Side-chain substitutions in a nanobody against a HigA antidote protein

A histidine on one helix of the target, surrounded by aromatic side chains of the binder, marked the site of this interface. The target was a HigA-family addiction module antidote protein from Chlamydiota, and the binder was a nanobody. All structures and outcomes here were predicted by computation, and none was measured.

Target sequence: MMVRKRKPTHPGIILEEHYIKPLKITKSFLADSVGISRNTLYKILKKESRITAEVAIRLAKALRTTPELWLNLQQQYDVWEAEHNKEIHSENIRPIVPLAAISYR

Starting nanobody: QVQLQESGGGLVQPGGSLRLSCAASGSTISDNVVGWYRQAPGKQREPVAISLENGSPHYAEPVKGRFTISRDNAQNKVYLQMNSLKPEDTAVYYCWLHLSDTGKSSWGQGTQVTVSS

Predicted complex (target, then binder):
Amino acid sequence: MMVRKRKPTHPGIILEEHYIKPLKITKSFLADSVGISRNTLYKILKKESRITAEVAIRLAKALRTTPELWLNLQQQYDVWEAEHNKEIHSENIRPIVPLAAISYR
Amino acid sequence: QVQLQESGGGLVQPGGSLRLSCAASGSTISDNVVGWYRQAPGKQREPVAISLENGSPHYAEPVKGRFTISRDNAQNKVYLQMNSLKPEDTAVYYCWLHLSDTGKSSWGQGTQVTVSS
Repeated sequence: MMVRKRKPTHPGIILEEHYIKPLKITKSFLADSVGISRNTLYKILKKESRITAEVAIRLAKALRTTPELWLNLQQQYDVWEAEHNKEIHSENIRPIVPLAAISYR
Repeated sequence: QVQLQESGGGLVQPGGSLRLSCAASGSTISDNVVGWYRQAPGKQREPVAISLENGSPHYAEPVKGRFTISRDNAQNKVYLQMNSLKPEDTAVYYCWLHLSDTGKSSWGQGTQVTVSS
């Protein structure tokens, strides 16, 4: 995996800029179509809420994508956030799976 | 300013193949989301393929298994390999680039793909 230097794009941004706007659908229509509240949708679009597996399935059905699109966007964002959050305290974890020995021979 | 220029469209028979190319200038495609839309006459634009910042490809249901999105970061180009083309694939195909650092998106001018009769 390549280490990213900047925050990846939140799935809410892709949903708005590359699905909602180009398809010319309203946010109200999308929320109704996928069975979530308009408030929930707005939070996703504002990067204030994550896309869950259930929401990803519903978005995929409505937009004829895969659930994996939304989940991979969310995962990429979540991993970056976790790696850049010192409160996770992951820097002190040592590997317990041995690396293959490399010898100068 | 970011500019995107598609090429590679044309007339092809059902079952044929085309490779679309999208040249980006004014910004890099590296570490950004890129994708393809299409728009058939009288229809709304529909997503076709998307490549995430990490290179993970995703496809719309109608093209899955037939189309492949790829990148050449060194040449700053995005490609769409289209195999097993069908008449319903007839459309203008647009590439797009979303800049994760600015939150702004750019679209190209489009290239026409016509699958026979």

Residues are numbered sequentially along each chain, without an antibody numbering scheme. Each variant was compared with the parent sequence, meaning the best design up to that point.

1. The first variant had isoleucine in place of Asp31 in CDR1, with glutamine in place of Leu52 and histidine in place of Tyr59 in CDR2. Leu52 had packed against target Asn72 and Leu73, while Asp31 and Tyr59 only grazed target Arg4 and Thr66, respectively. Predicted affinity fell sharply. No reliable binding pose emerged, and the substitutions could not be judged separately.

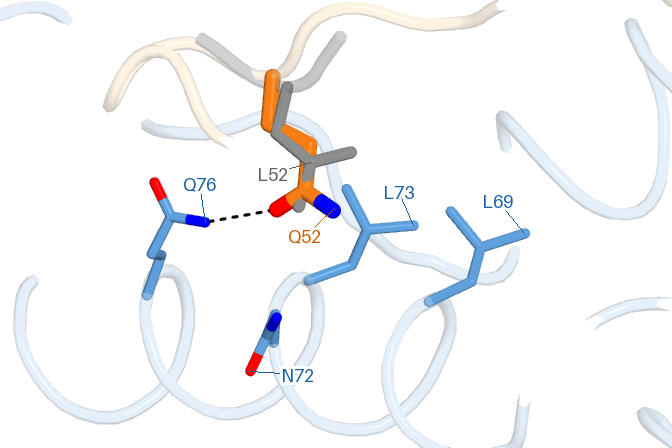
Glutamine in place of Leu52 near target Leu69, Asn72, Leu73 and Gln76, with the old side chain gray, the new one orange and target residues blue. Only one of the repeated predictions is pictured each time, with dashes for its possible hydrogen bonds; the text counts only contacts that most of the models share.

2. Phenylalanine was put in place of Asp31, leucine in place of Glu53 and serine in place of Asn54. In CDR2, Glu53 had lain against target Pro8 and hydrogen-bonded to Thr9 and Gln76; Asn54 also bonded to Gln76. The result was a large predicted loss. The complex could not be modelled with confidence, though disruption of this polar network may have contributed.

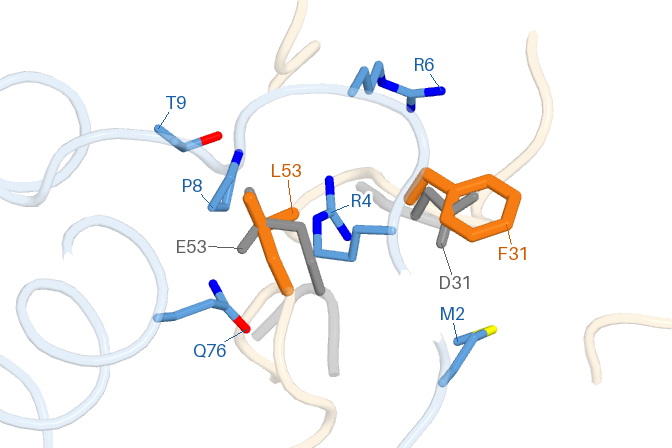
Leucine in place of Glu53 and phenylalanine in place of Asp31, laid onto the parent pose near target Arg4, Pro8, Thr9 and Gln76.

3. Asparagine in place of Glu53 and phenylalanine in place of Asn54 altered the same partners of target Thr9 and Gln76. Predicted binding was much weaker, with no dependable pose. A shorter side chain at 53 might not reach the target, and a phenyl ring at 54 cannot replace an amide's hydrogen bonds.

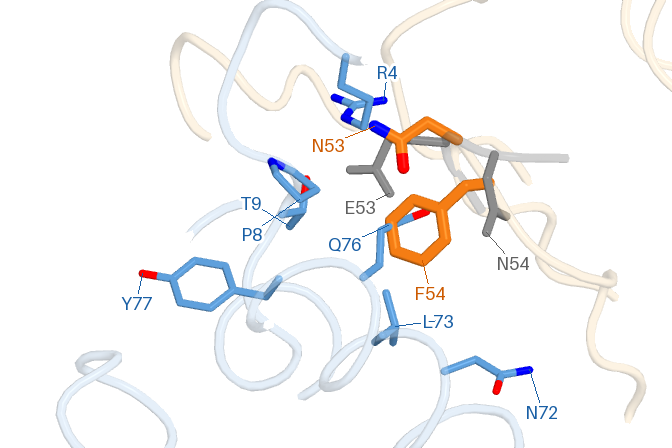
Phenylalanine in place of Asn54 and asparagine in place of Glu53, laid onto the parent pose near target Pro8, Thr9 and Gln76.

4. Tryptophan was tried alone in place of Tyr59, which had scarcely reached target Thr66. Predicted affinity rose, and this variant became the parent sequence. The larger ring packed against Thr66, probably closing a gap at the interface edge. Binder Gln44 also gained a hydrogen bond to the backbone of target Leu23, although binder Tyr37 lost one to His18.

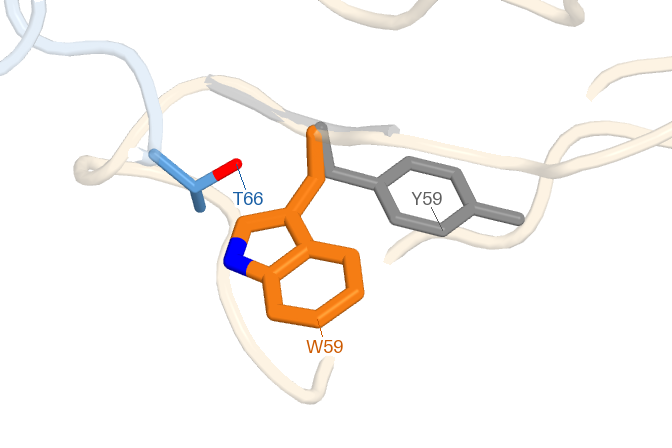
Tryptophan in place of Tyr59, beside target Thr66.

5. Asparagine in place of Leu52 changed the side chain resting on target Asn72 and Leu73. This was predicted to weaken binding greatly, and no credible pose was found. The two residues are similar in size, so the likely cost was burying a polar amide against a helix face suited to hydrocarbon.

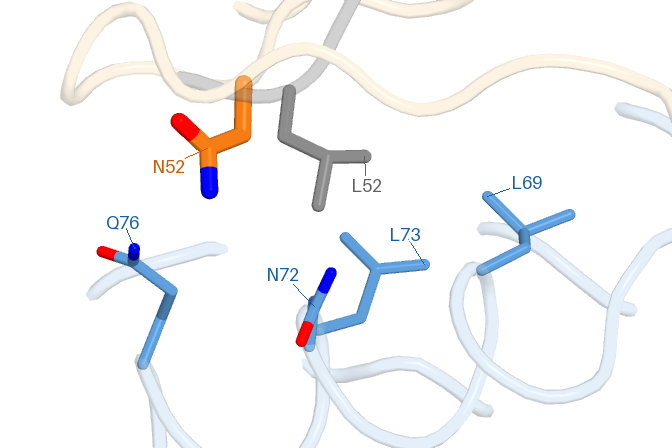
Asparagine in place of Leu52, near target Leu69, Asn72, Leu73 and Gln76.

6. This variant combined glutamine in place of Asn32 in CDR1 with lysine in place of His98 and serine in place of Asp101 in CDR3. Asn32 had brushed target Arg6, His98 lay against Glu17, and Asp101 formed a salt bridge with Arg6. A large predicted loss followed. Gln32 remained marginal and Lys98 spread over target Ile13, Ile14 and Glu17, but Ser101 made no lasting contact. The missing salt bridge was one plausible cause.

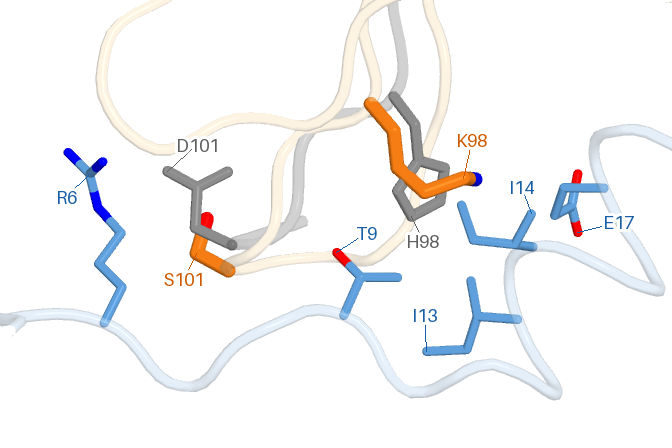
Lysine in place of His98 and serine in place of Asp101, with target Arg6, Ile13, Ile14 and Glu17.

7. Phenylalanine in place of Leu52, arginine in place of Glu53 and asparagine in place of Asp101 came together. The old residues had engaged target Leu73, Thr9 and Arg6, respectively. The variant was expected to be a far weaker binder. Its pose was too uncertain to show which change mattered.

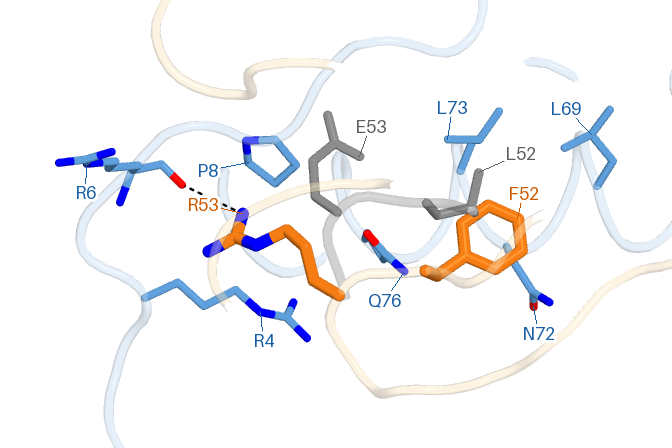
Arginine in place of Glu53 and phenylalanine in place of Leu52, near target Arg4, Pro8, Asn72 and Leu73.

8. Arginine in place of Glu53 was next paired with phenylalanine in place of His58 in CDR2. Glu53 had bonded to target Thr9 and Gln76, while His58 packed along Glu68, Leu69 and Asn72 and hydrogen-bonded to the last. Predicted affinity fell steeply. With no trustworthy pose, contacts could not explain why the pair fared poorly in this parent sequence.

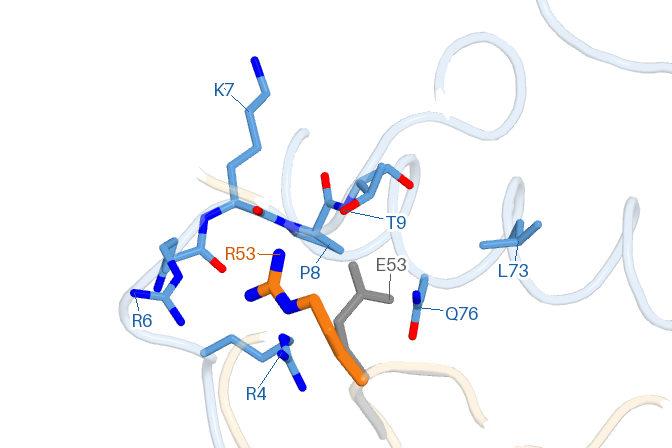
Arginine in place of Glu53, laid onto the parent pose near target Arg4, Arg6, Pro8, Thr9 and Gln76.

9. Glutamine in place of Asn54 accompanied asparagine in place of Ser105 in CDR3. Asn54 had hydrogen-bonded to target Gln76, and Ser105 had only skimmed Glu17. Predicted binding was far weaker. Asn105 bonded to target Glu17 and His18, but Gln54 nearly lost touch with Gln76, suggesting that the longer amide fitted poorly.

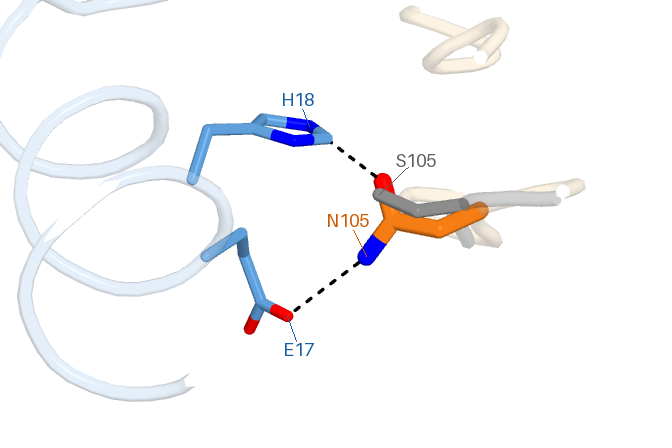
Asparagine in place of Ser105, beside target Glu17 and His18.

10. The substitutions were aspartate in place of Asn54, asparagine in place of His58 and threonine in place of Ser105, whose predecessors had met target Gln76, Asn72 and, faintly, Glu17. They gave a large predicted loss. Asp54 bonded to Gln76 only through its backbone, and Thr105 packed on target His18. Asn58 bonded to target Thr66 but left Glu68 and Asn72, which may have loosened the hold on that helix.

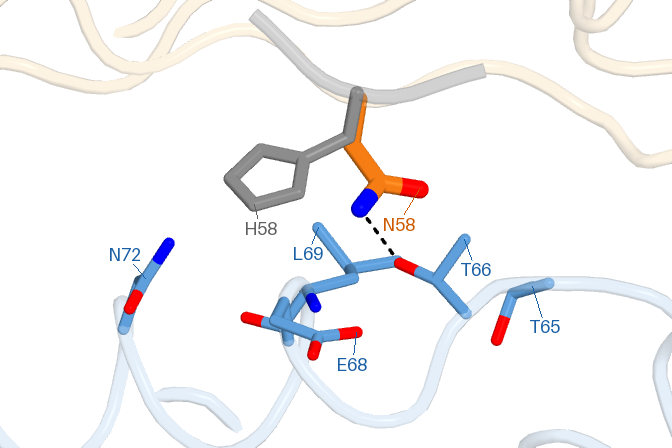
Asparagine in place of His58, with target Thr66, Glu68, Leu69 and Asn72.

11. Aspartate in place of Asn54 and asparagine in place of His58, the partners of target Gln76 and Asn72, were then tested with Ser105 retained. Predicted affinity again fell a long way, so the threonine was not needed for a loss. Asp54 hardly met Gln76, Asn58 again turned to target Thr66, and binder Glu61 lost its salt bridge to target Arg64.

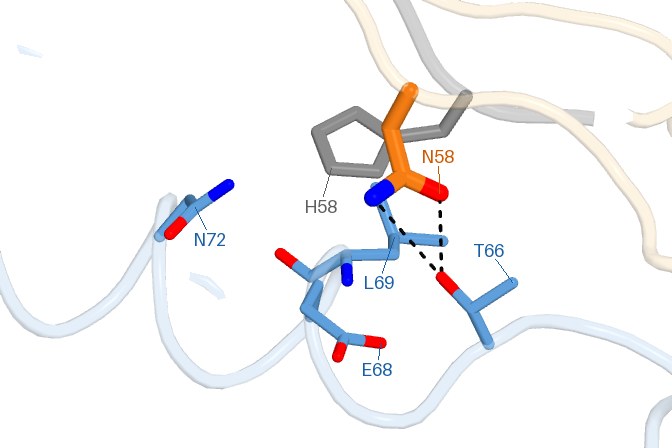
Asparagine in place of His58, among target Thr66, Glu68, Leu69 and Asn72.

12. Aspartate was introduced in place of both Ser27 in CDR1 and Gly103 in CDR3, neither of which had kept any contact with the target. The outcome was a predicted gain, and both were carried forward. Asp27 formed a salt bridge with target Arg6, while Asp103 paired with Lys47 and packed against Ile13. Complementing these basic loop residues probably helped, though neither substitution was tested alone.

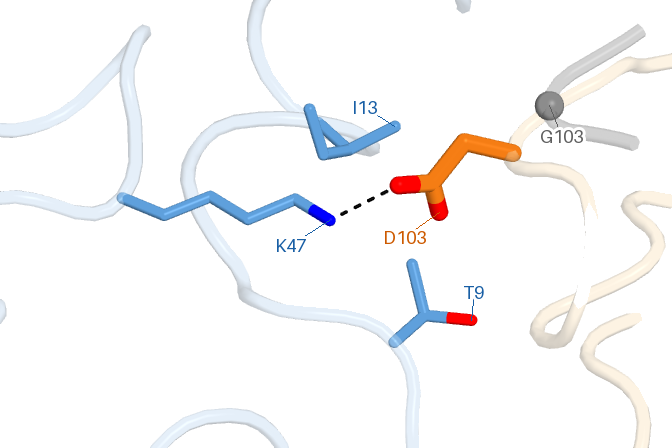
Aspartate in place of Gly103, near target Thr9, Ile13 and Lys47.

13. In CDR3, arginine went in place of Ser100 and asparagine in place of Asp101. Ser100 had bonded to the backbone of target Lys7, and Asp101 had paired with Arg6. The changes were predicted to weaken binding greatly. Arg100 bonded to the backbone of Arg6 but brought a like charge close to it, while Asn101 kept only packing. Attraction had apparently given way to repulsion.

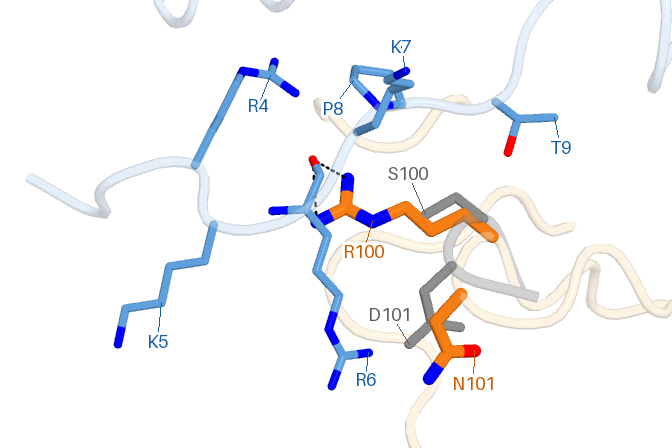
Arginine in place of Ser100 and asparagine in place of Asp101, along target Arg6, Lys7, Pro8 and Thr9.

14. Valine in place of Asn54 was combined with glutamate in place of Trp96 in CDR3. The old residues had engaged target Gln76 and His18, respectively. A much weaker binder was expected. Val54 retained only a backbone hydrogen bond, and Glu96 still touched His18 but offered no aromatic surface. Either change could have been costly.

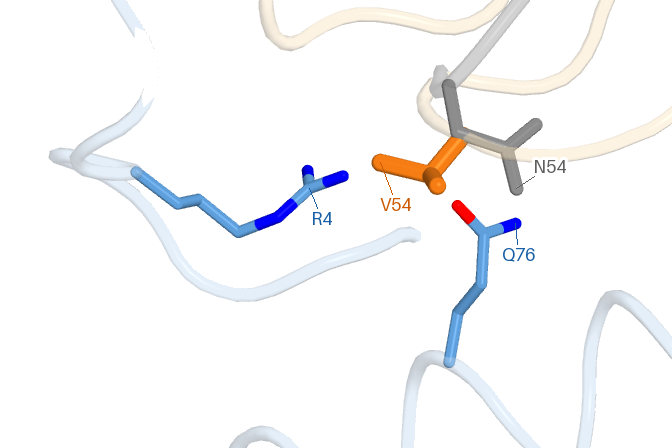
Valine in place of Asn54, with target Arg4 and Gln76.

15. Histidine was tried alone in place of Glu53, which packed on target Arg4 and Pro8 and bonded to Thr9 and Gln76. The predicted loss was large. His53 kept only the bond to Gln76, suggesting that this position needed a longer side chain to engage the target's N-terminal loop.

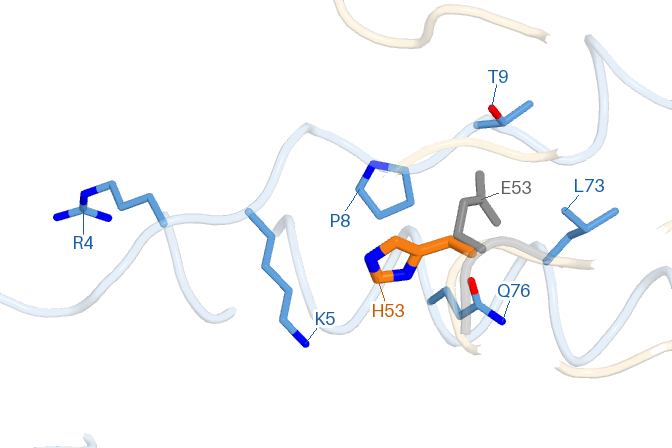
Histidine in place of Glu53, near target Arg4, Pro8, Thr9 and Gln76.

16. Asparagine in place of His58 was now the sole substitution. The histidine had covered target Glu68 and Leu69 and bonded to Asn72. Predicted binding was weaker. Asn58 kept Leu69 and bonded to target Thr66, but this apparently did not compensate for losing a ring along the helix.

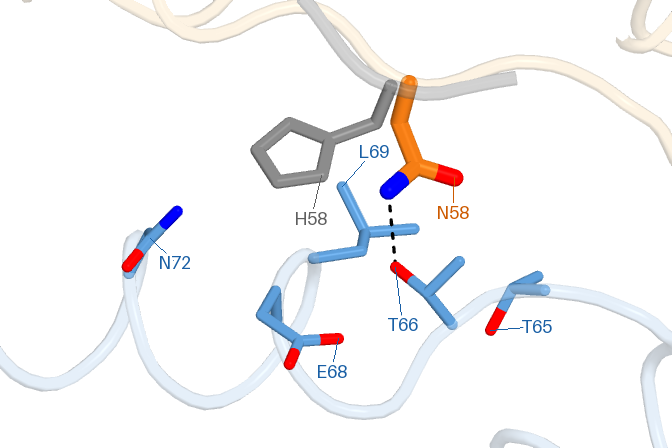
Asparagine in place of His58, beside target Thr66, Glu68, Leu69 and Asn72.

17. Glycine in place of Asn32 joined arginine in place of Glu53 and phenylalanine in place of His58. The old residues had grazed target Arg6, bonded to Thr9 and Gln76, and bonded to Asn72, respectively. Predicted affinity rose, making this the parent sequence. Gly32 had no steady contact, and Phe58 packed across target Glu68, Leu69 and Asn72. Arg53 lay on target Arg4 and Pro8, despite the like charge, and bonded to the backbone of Arg6. The contrast with variant 8 suggested that Gly32, the added aspartates or both helped accommodate the pair.

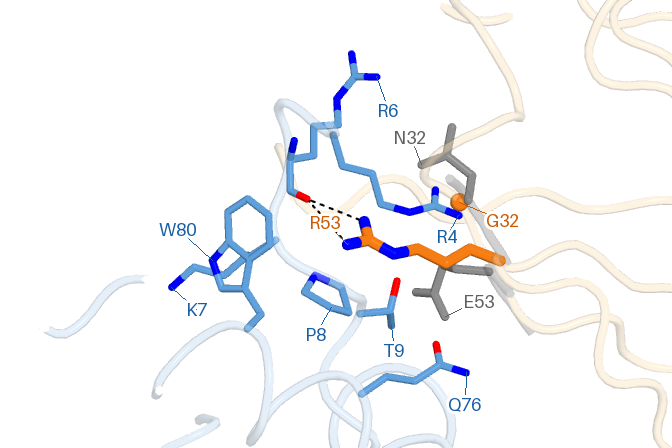
Arginine in place of Glu53 and glycine in place of Asn32, near target Arg4, Arg6, Pro8 and Thr9.

18. Glutamate was restored in place of Arg53, which had contacted target Arg4, Arg6 and Pro8. The reversal was predicted to weaken binding. Bonds to target Thr9 and Gln76 returned, but binder Val33, Arg45 and Leu52 lost packing on target Thr9, Pro22 and Gln76, respectively. In this setting, arginine seemed to permit a closer overall fit.

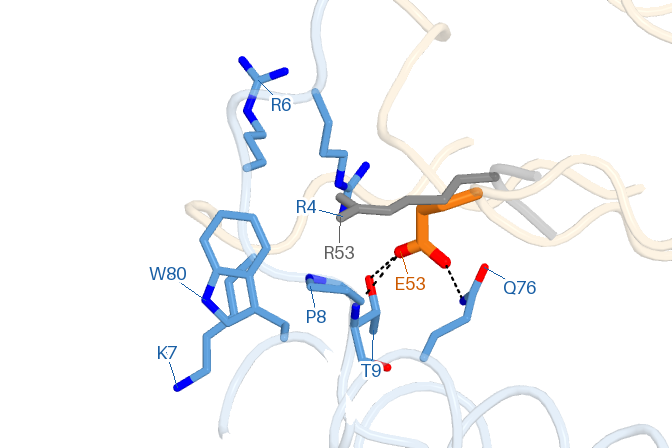
Glutamate in place of Arg53, near target Arg4, Arg6, Pro8, Thr9 and Gln76.

Variant 17 was the best design, carrying Asp27, Gly32, Arg53, Phe58, Trp59 and Asp103. Its modelled interface was confident, and its predicted binding was far stronger than that of the starting nanobody.

Final sequence: QVQLQESGGGLVQPGGSLRLSCAASGDTISDGVVGWYRQAPGKQREPVAISLRNGSPFWAEPVKGRFTISRDNAQNKVYLQMNSLKPEDTAVYYCWLHLSDTDKSSWGQGTQVTVSS

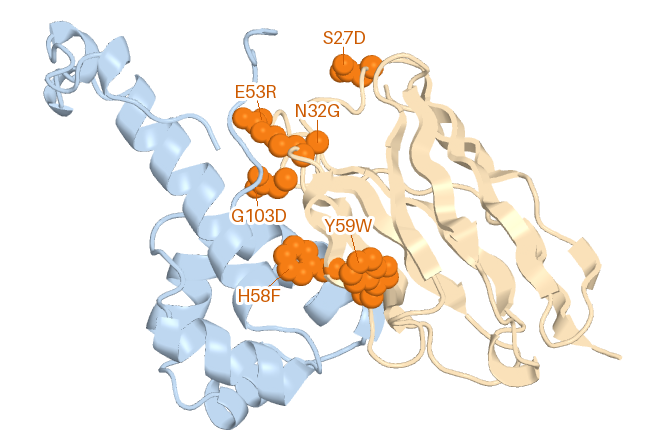
The final complex, with the target pale blue, the binder pale orange and side chains that differ from the start shown as orange spheres.

Against this target, the predictions favored acidic binder residues at 27, 101 and 103, facing target Arg6 and Lys47, and retained Tyr37, Trp96 and Trp107 around target His18. Along the helix from target Glu68 to Gln76, they favored leucine at binder position 52, asparagine at 54 and a ring at 58. Tryptophan was preferred at 59, although its contact with target Thr66 did not persist in the final model. Position 53 favored a long side chain reaching the target's N-terminal loop, with arginine preferred only in the final background.

The predictions argued against a polar amide at 52, histidine at 53 and asparagine at 58. Replacing Asn54 or Asp101 also accompanied large predicted losses, though always alongside other substitutions.